Scientist: A phenylalanine just after a proline is the landmark of this site on our target, the lasso peptide biosynthesis B2 protein from an unclassified Sphingopyxis. The binder is an 86-residue miniprotein.

The target sequence is: MRHAKGNRLHADLPCAASIYRPRSSLRYCAIGERIIFLDIAASRYFLLEGRAAGYFSDFLAGESSPEAVSWLTEQGLIERGEPAVPTFLPTVATSSLLEGPLPPPRIATVVEMLAAQALARRRVKREQMSTLFMPSPDGLSDIGECIPLIAAFQRAARYSQAQDQCLANAVALRSMLARRSLRSTLVIGVRLPFAAHCWVQSGDYLLSDPLDRVMNFEPIAAVS

The starting binder is: MDLEELIKELKKKYNSDFTLFDEDTEYYGDTIIYIFKFSDDDGNILTVYEVFRRNDDGSIITYFFYKFRDPNIDSDIIYIEDPPSE

Folding the sequences together gives this model.
Amino acid sequence: MRHAKGNRLHADLPCAASIYRPRSSLRYCAIGERIIFLDIAASRYFLLEGRAAGYFSDFLAGESSPEAVSWLTEQGLIERGEPAVPTFLPTVATSSLLEGPLPPPRIATVVEMLAAQALARRRVKREQMSTLFMPSPDGLSDIGECIPLIAAFQRAARYSQAQDQCLANAVALRSMLARRSLRSTLVIGVRLPFAAHCWVQSGDYLLSDPLDRVMNFEPIAAVS
Amino acid sequence: MDLEELIKELKKKYNSDFTLFDEDTEYYGDTIIYIFKFSDDDGNILTVYEVFRRNDDGSIITYFFYKFRDPNIDSDIIYIEDPPSE
Repeated sequence: MRHAKGNRLHADLPCAASIYRPRSSLRYCAIGERIIFLDIAASRYFLLEGRAAGYFSDFLAGESSPEAVSWLTEQGLIERGEPAVPTFLPTVATSSLLEGPLPPPRIATVVEMLAAQALARRRVKREQMSTLFMPSPDGLSDIGECIPLIAAFQRAARYSQAQDQCLANAVALRSMLARRSLRSTLVIGVRLPFAAHCWVQSGDYLLSDPLDRVMNFEPIAAVS
Repeated sequence: MDLEELIKELKKKYNSDFTLFDEDTEYYGDTIIYIFKFSDDDGNILTVYEVFRRNDDGSIITYFFYKFRDPNIDSDIIYIEDPPSE
């Protein structure tokens, strides 16, 4: 029998890795021996440990056993479908615009930022993360052009009483950058013991946070 | 959300009545974890972790972990409820 014939191609077609993918709403990262998940359709976190974490890790490595595939499918963690698009990973941030000098913001821009934050808070309550995680329109990566908005963003934080609304604030900042044709990446990061944080960056510059706030979080989801 | 509200939601999620049978407390530096174990009539165990953690600025973060274990299943998914943001 000749191995170059099309029969060989048909016999090799069905492998577990090529017909299964992680459920499309899931974002995940590994921290130690645990795998943390974010379901952007349900806006919910969960994690796997022990054998369950092993099953998922082996699946990602293309080394799934039949029992692992069965369990992962039963739990809704993987599904049949086209191979997943590789997960976007943000550039590791090395600097923050908030840690450098910023000009005084224009009052009109601060008011615009506060309005955008109020709108974003309503959007976060009404919309799934999957809707909030839509890519921005094309734009420029220009740190200098971001500075006036970041100055306004910093000033706006002084007037907000809802200090722990990092997702809404990131969505607002990103929308104002997009309106000015400036590219940005929205990132959600997690850590253990469990906490989540959301920030905005452009390339390796943080726009929304000081570096020491972000460096303890592992990115779990990002969109540019 | 508080513990009572979470238990009501979990009774609906798992279609079960849960009876508390164990409580414990663990201390980890800046973190206190209250552990509540419930059982149902089928032998399933719901474990709820109520976490209190002190941040560096002195503020207190609270949230829940929980897991539901069918005694015939060897693997667990741990769900996180009211996750904190920092």

What kind of evidence do we have?

Colleague: Every structure and binding outcome here is a computer prediction, with nothing measured. Each candidate is compared with the template, the best design so far. The starting binder is the first template, and it has no reliable placement on the target.

Scientist: What happens with Asp74Ser and Glu86Thr, both in binder loops?

Colleague: The candidate ranks worse, and neither substitution is kept. Both remove a negative charge, but neither version docks convincingly, so contacts offer no explanation.

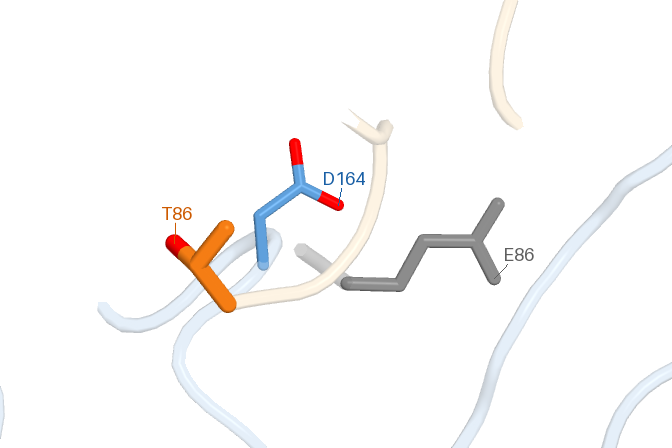
Glu86Thr near target Asp164, with the old binder laid onto the new pose; old side chains are gray, new ones orange and target residues blue. These views use one predicted model apiece and draw its polar contacts as dashes; the discussion ignores those that don't recur across predictions.

Scientist: And Ser85Met, in the binder's tail?

Colleague: Predicted affinity is far higher, and this becomes the template. The binder now has a defined pose, with the methionine against the target's Cys166 and Ala196. A long, flexible, nonpolar side chain probably supplies an anchor that the small, polar serine cannot.

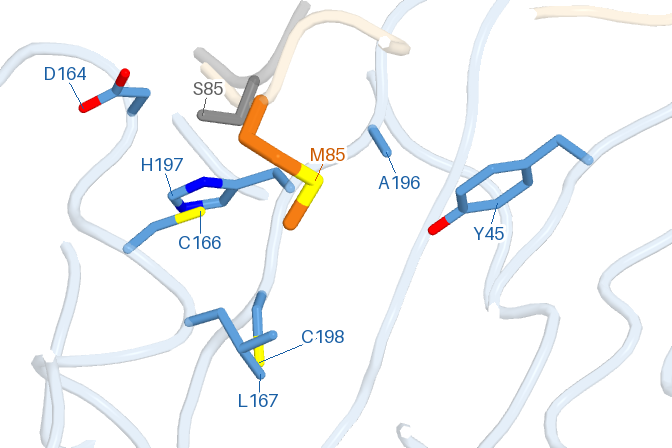
Ser85Met with target Cys166, Leu167 and Ala196.

Scientist: What about Tyr63Arg with Ile80Lys, on the binder's fourth and fifth strands?

Colleague: That pair is predicted to bind far worse. In the template, Tyr63 grazes the target's Phe194, our landmark, while Ile80 lies against target Tyr45 and Phe194 and forms a backbone hydrogen bond with Tyr45. The candidate loses its reliable pose. Positive charges probably suit this aromatic patch poorly, though the blame can't be divided between them.

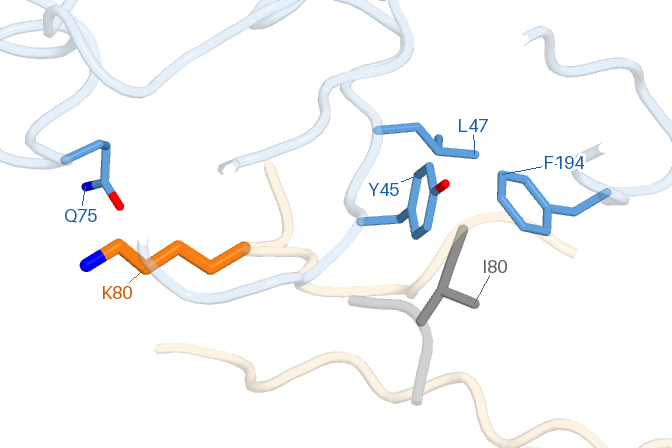
Ile80Lys with target Tyr45 and Phe194, the variant laid onto the earlier design's pose.

Scientist: How does Met85Gln fare?

Colleague: It falls far behind in the prediction, so methionine stays. The contacts with target Cys166 and Ala196 give way to an uncertain placement. Glutamine has similar reach but ends in a polar amide, which suggests that this spot needs nonpolar character as well as length.

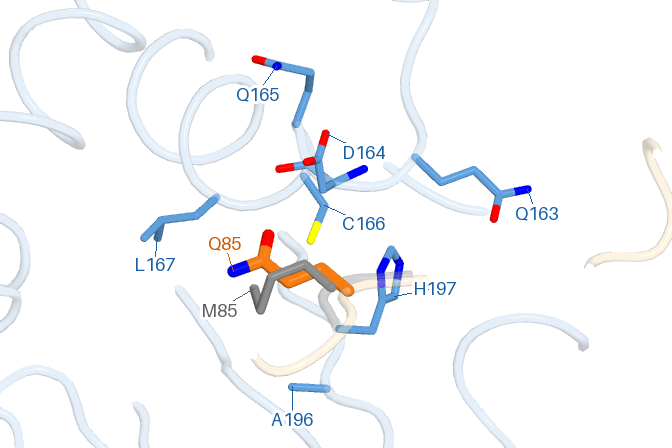
Met85Gln with target Cys166, Leu167 and Ala196.

Scientist: And Asp76Tyr, in the loop before the binder's fifth strand?

Colleague: Predicted affinity is about the same, and the template stands. Aspartate touches target Glu49 and Ala52 and hydrogen-bonds to the backbone of each. Tyrosine only brushes those residues and Leu48. Losing the bonds costs little overall, so they may not be essential.

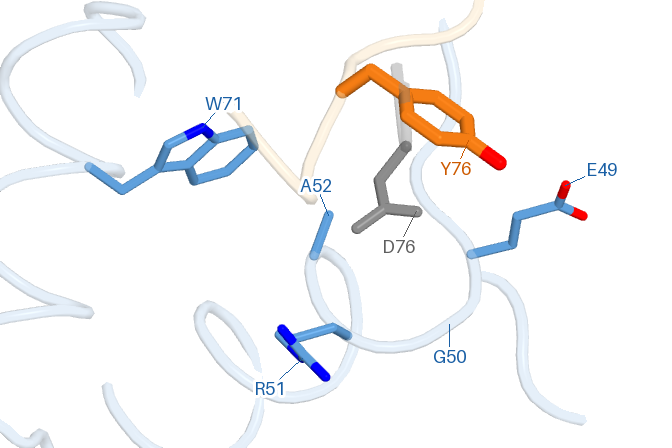
Asp76Tyr with target Glu49, Arg51 and Ala52.

Scientist: What does Ile80Leu do?

Colleague: It ranks far worse and is dropped. Isoleucine's backbone pairing with target Tyr45 and its contact with Phe194 give way to an unsettled pose, although leucine is just as large and nonpolar. Shape is the likely reason: isoleucine branches at the beta carbon, close to the backbone, which favors a strand, while leucine branches farther out.

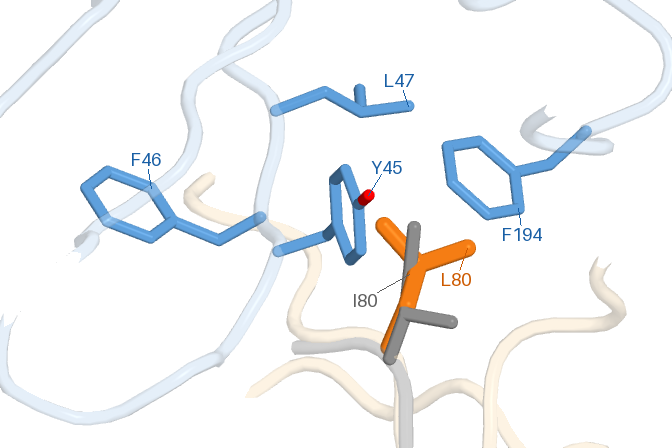
Ile80Leu with target Tyr45, Leu47 and Phe194.

Scientist: And Ile78Lys, on the same strand?

Colleague: Predicted affinity is far lower. The template's isoleucine pairs its backbone with target Leu47 and rests against Leu47 and Glu49. Lysine could in principle attract that glutamate, but the candidate has no dependable pose. I infer that nonpolar contact along the paired strands matters more here.

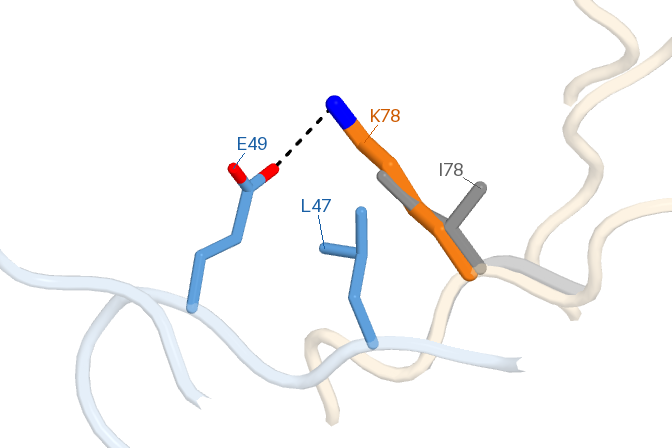
Ile78Lys with target Leu47 and Glu49.

Scientist: What about Tyr66Glu, on the binder's fourth strand?

Colleague: This candidate comes out far behind in the prediction. Tyr66 has no consistent contact with the target, yet with glutamate the placement becomes uncertain. The contacts don't explain that; perhaps the ring supports the binder's own sheet.

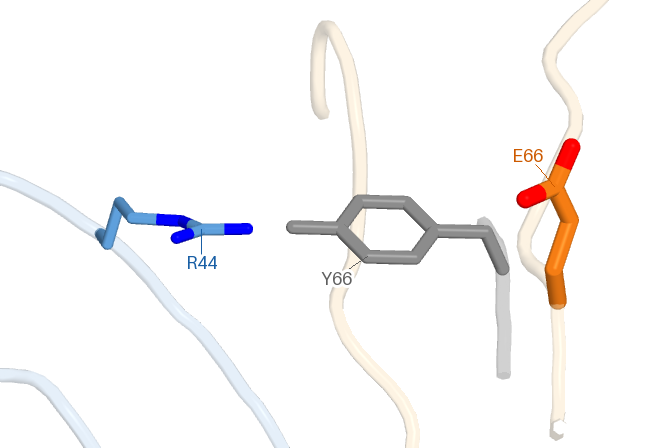
Tyr66Glu near target Arg44.

Scientist: Back in the tail, how does Pro84Phe do?

Colleague: It ranks far worse, so proline stays. Proline sits against target Phe194 and Ala195 and makes a backbone hydrogen bond with Ala196, whereas phenylalanine meets Asp164 instead. Binder Glu86 also loses its salt bridge to target Arg191, and binder Arg53 its bond to the Phe194 backbone. A new salt bridge from binder Lys67 to target Glu49 apparently can't compensate.

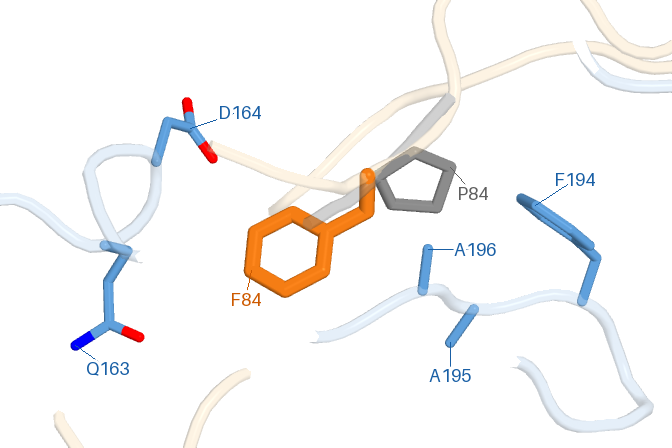
Pro84Phe with target Asp164, Phe194 and Ala196.

Scientist: And Glu86Val, at the binder's very end?

Colleague: The prediction is essentially level, and the template keeps glutamate. Valine gives up the salt bridge to target Arg191 and the contact with Ala195, but retains backbone bonds to Ala196 and Arg213, adds one to His197 and touches Phe217. Binder Met85 also reaches target Leu167. The gains seem to balance the losses.

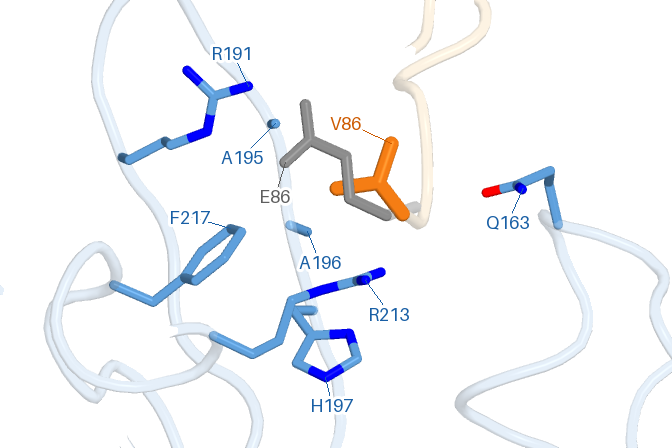
Glu86Val with target Arg191, Ala196, His197 and Phe217.

Scientist: What about Ile77Leu, on the binder's fifth strand?

Colleague: It is predicted to bind worse and is set aside. Both side chains touch target Phe46, Leu48, Trp71 and Gln75, so the contacts don't account for the difference. As at position 80, beta branching may suit the strand better.

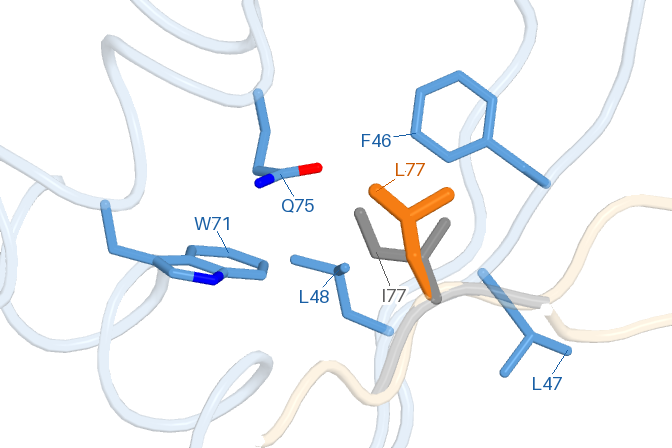
Ile77Leu with target Phe46, Leu48, Trp71 and Gln75.

Scientist: And Arg53Met, on the binder's third strand?

Colleague: Predicted affinity is lower, so arginine remains. It lies close to the like-charged target Arg191, but also hydrogen-bonds to the backbone of Phe194. Methionine only skims both, though binder Ser75 gains contact with target Trp71. The hydrogen bond may be worth more than relief from the repulsion.

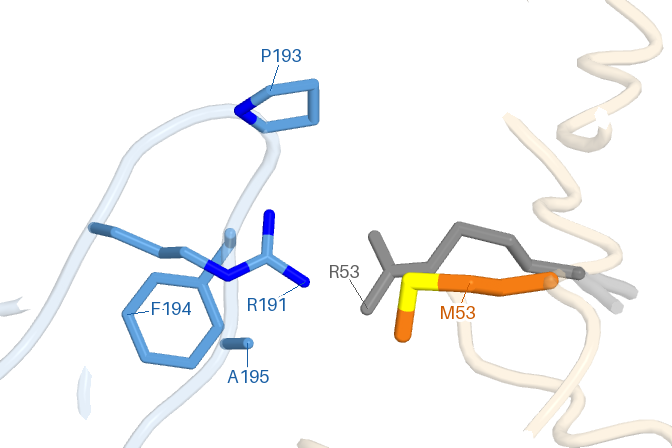
Arg53Met with target Arg191 and Phe194.

Scientist: How does Pro83Ala fare, also in the tail?

Colleague: It comes out ahead in the prediction and becomes the template. Alanine touches target Tyr45 and Phe194, just as proline does. Nearby, binder Met85 gains target Leu167 while binder Pro84 lets go of Ala195. A more flexible backbone may let the methionine settle deeper.

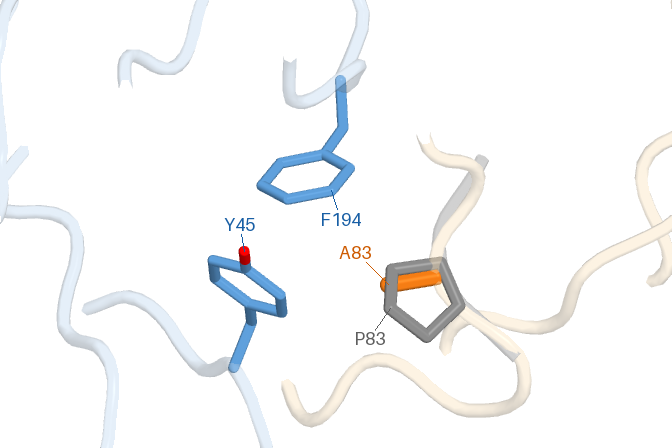
Pro83Ala with target Tyr45 and Phe194.

Scientist: What about Glu81Leu, on the binder's fifth strand?

Colleague: It ranks far worse and is discarded. Glutamate forms a salt bridge with target Arg44, while leucine lies against Tyr45, Phe46, Leu47 and Phe194. Meanwhile binder Asp57, Ile78 and Ala83 lose their contacts with target Gln163, Glu49 and Tyr45, respectively. The salt bridge may hold the strand in register, with leucine drawing it into a poorer arrangement.

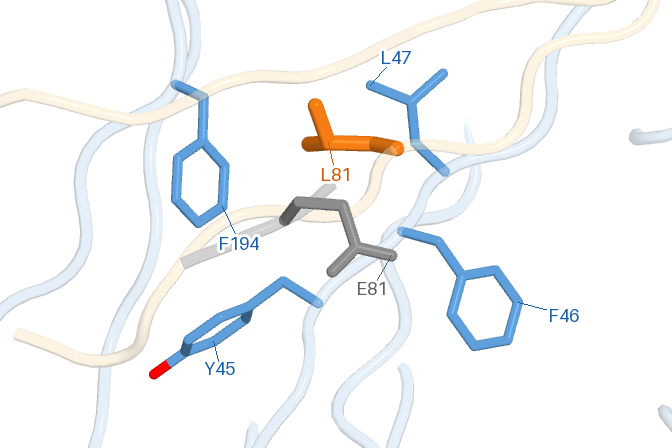
Glu81Leu with target Tyr45, Phe46, Leu47 and Phe194, the old binder laid onto the new pose.

Scientist: And Pro84Ser?

Colleague: Predicted affinity is far lower, and proline stays again. Like phenylalanine, serine ends up at target Asp164, without the Phe194 contact or the Ala196 backbone bond. Binder Ala83 loses target Tyr45, although binder Tyr63 gains Phe194 and Met85 gains Ile188. With a large and a small replacement behaving alike, proline's rigid ring probably steers the tail.

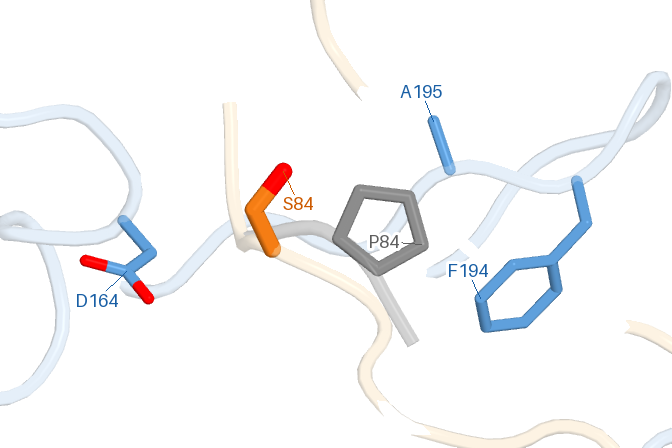
Pro84Ser with target Asp164, Phe194 and Ala195.

Scientist: What happens with Tyr79Trp and Ile80Val together?

Colleague: The pair is predicted to bind better, and both enter the template. Tryptophan keeps tyrosine's contact with target Phe46 and extends to Arg44, whose positive charge can sit favorably against an aromatic ring. Valine preserves the Tyr45 backbone bond and the contacts with Tyr45 and Phe194, consistent with a preference for beta branching. Binder Tyr63 now meets target Phe194 and binder Tyr66 hydrogen-bonds to Arg44, though binder Lys13 brings a like charge near that arginine. Neither substitution can be credited separately.

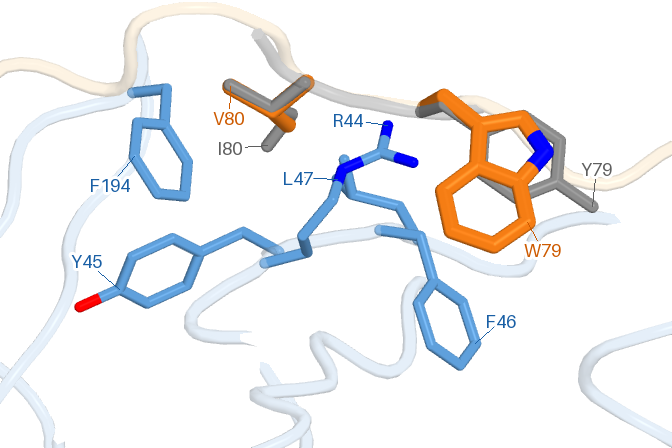
Tyr79Trp and Ile80Val with target Arg44, Tyr45, Phe46 and Phe194.

Scientist: And Phe65Met, on the binder's fourth strand, with Glu86Val?

Colleague: This candidate ranks better, and both are carried forward. Phenylalanine rests on target Leu47 and Phe194, whereas methionine just brushes Phe194. Position 86 trades its Arg191 salt bridge and Ala196 backbone bond for a largely nonpolar pocket formed by target Cys166, Leu167, Ile188, Ala196, His197 and Cys198.

Binder Asp30 takes over the bridge to Arg191, and binder Tyr28 meets target Pro193. Binder Arg53 swaps its Phe194 bond for contact with Ala195, while binder Ala83 and Pro84 lose Tyr45 and Phe194, respectively. Valine alone makes little difference on an earlier template, so the gain may depend on Phe65Met or on the substitutions adopted since.

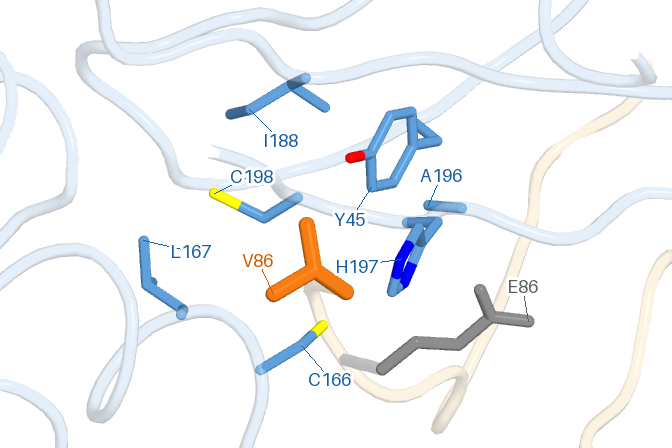
Glu86Val with target Cys166, Leu167, Ile188 and Cys198, the old binder laid onto the new pose.

Scientist: What about Ser75Ala, in the loop before the binder's fifth strand?

Colleague: Predicted affinity is higher, and it becomes the template. Serine has no lasting target contact, but alanine nestles against the helical residues Ala52, Tyr55 and Trp71. A methyl group probably suits that nonpolar nook better than a hydroxyl. Binder Asp76 loses its backbone bond and contact with target Glu49, again suggesting that they are dispensable.

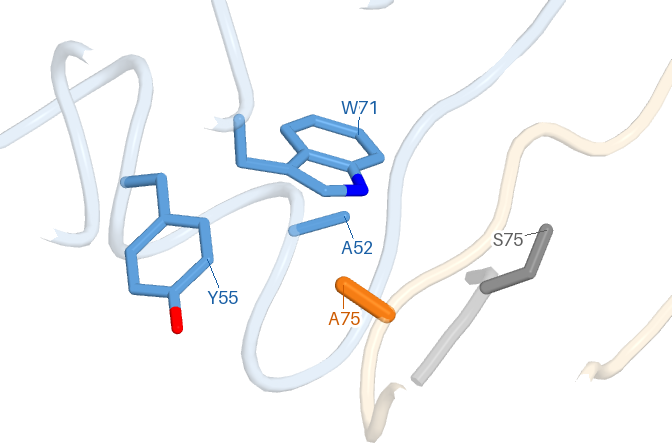
Ser75Ala with target Ala52, Tyr55 and Trp71.

Scientist: Which design is best overall?

Colleague: That last candidate, which ranks far better than the start and has a confidently predicted interface. It carries Phe65Met, Ser75Ala, Tyr79Trp, Ile80Val, Pro83Ala, Ser85Met and Glu86Val.

Its sequence is: MDLEELIKELKKKYNSDFTLFDEDTEYYGDTIIYIFKFSDDDGNILTVYEVFRRNDDGSIITYFMYKFRDPNIDADIIWVEDAPMV

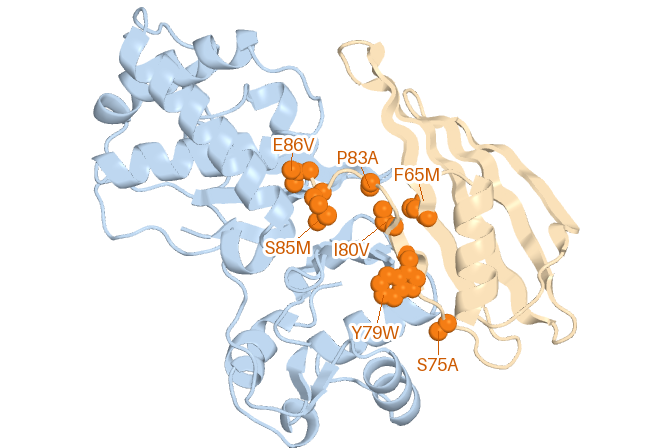
The final complex, with the target pale blue, the binder pale orange and side chains that differ from the start as orange spheres.

Scientist: So what does this target want from a binder?

Colleague: The predictions favor a binder strand that pairs with the backbone of target Tyr45 and Leu47. It works best with beta-branched, nonpolar residues at binder positions 77, 78 and 80, an aromatic at 79 against target Phe46, and glutamate at 81 for target Arg44.

They also favor a nonpolar anchor in the pocket around target Cys166 and Ala196. Binder Met85 fills that role at first; in the final design Val86 does, and Met85 lies against target Ser43, Tyr45 and Met129. Alanine suits binder position 75, beside target Trp71, and position 83, where it joins binder Tyr63 and Val80 around target Phe194. At the edges, binder Asp30, Lys67 and Asp74 form salt bridges with target Arg191, Glu49 and Arg51.

The predictions argue against leucine at binder positions 77, 80 or 81, lysine on the strand's nonpolar contacts, and a polar residue at 85. They also favor leaving the binder's Arg53, Tyr66 and Pro84 in place, even where a residue's direct contacts look modest.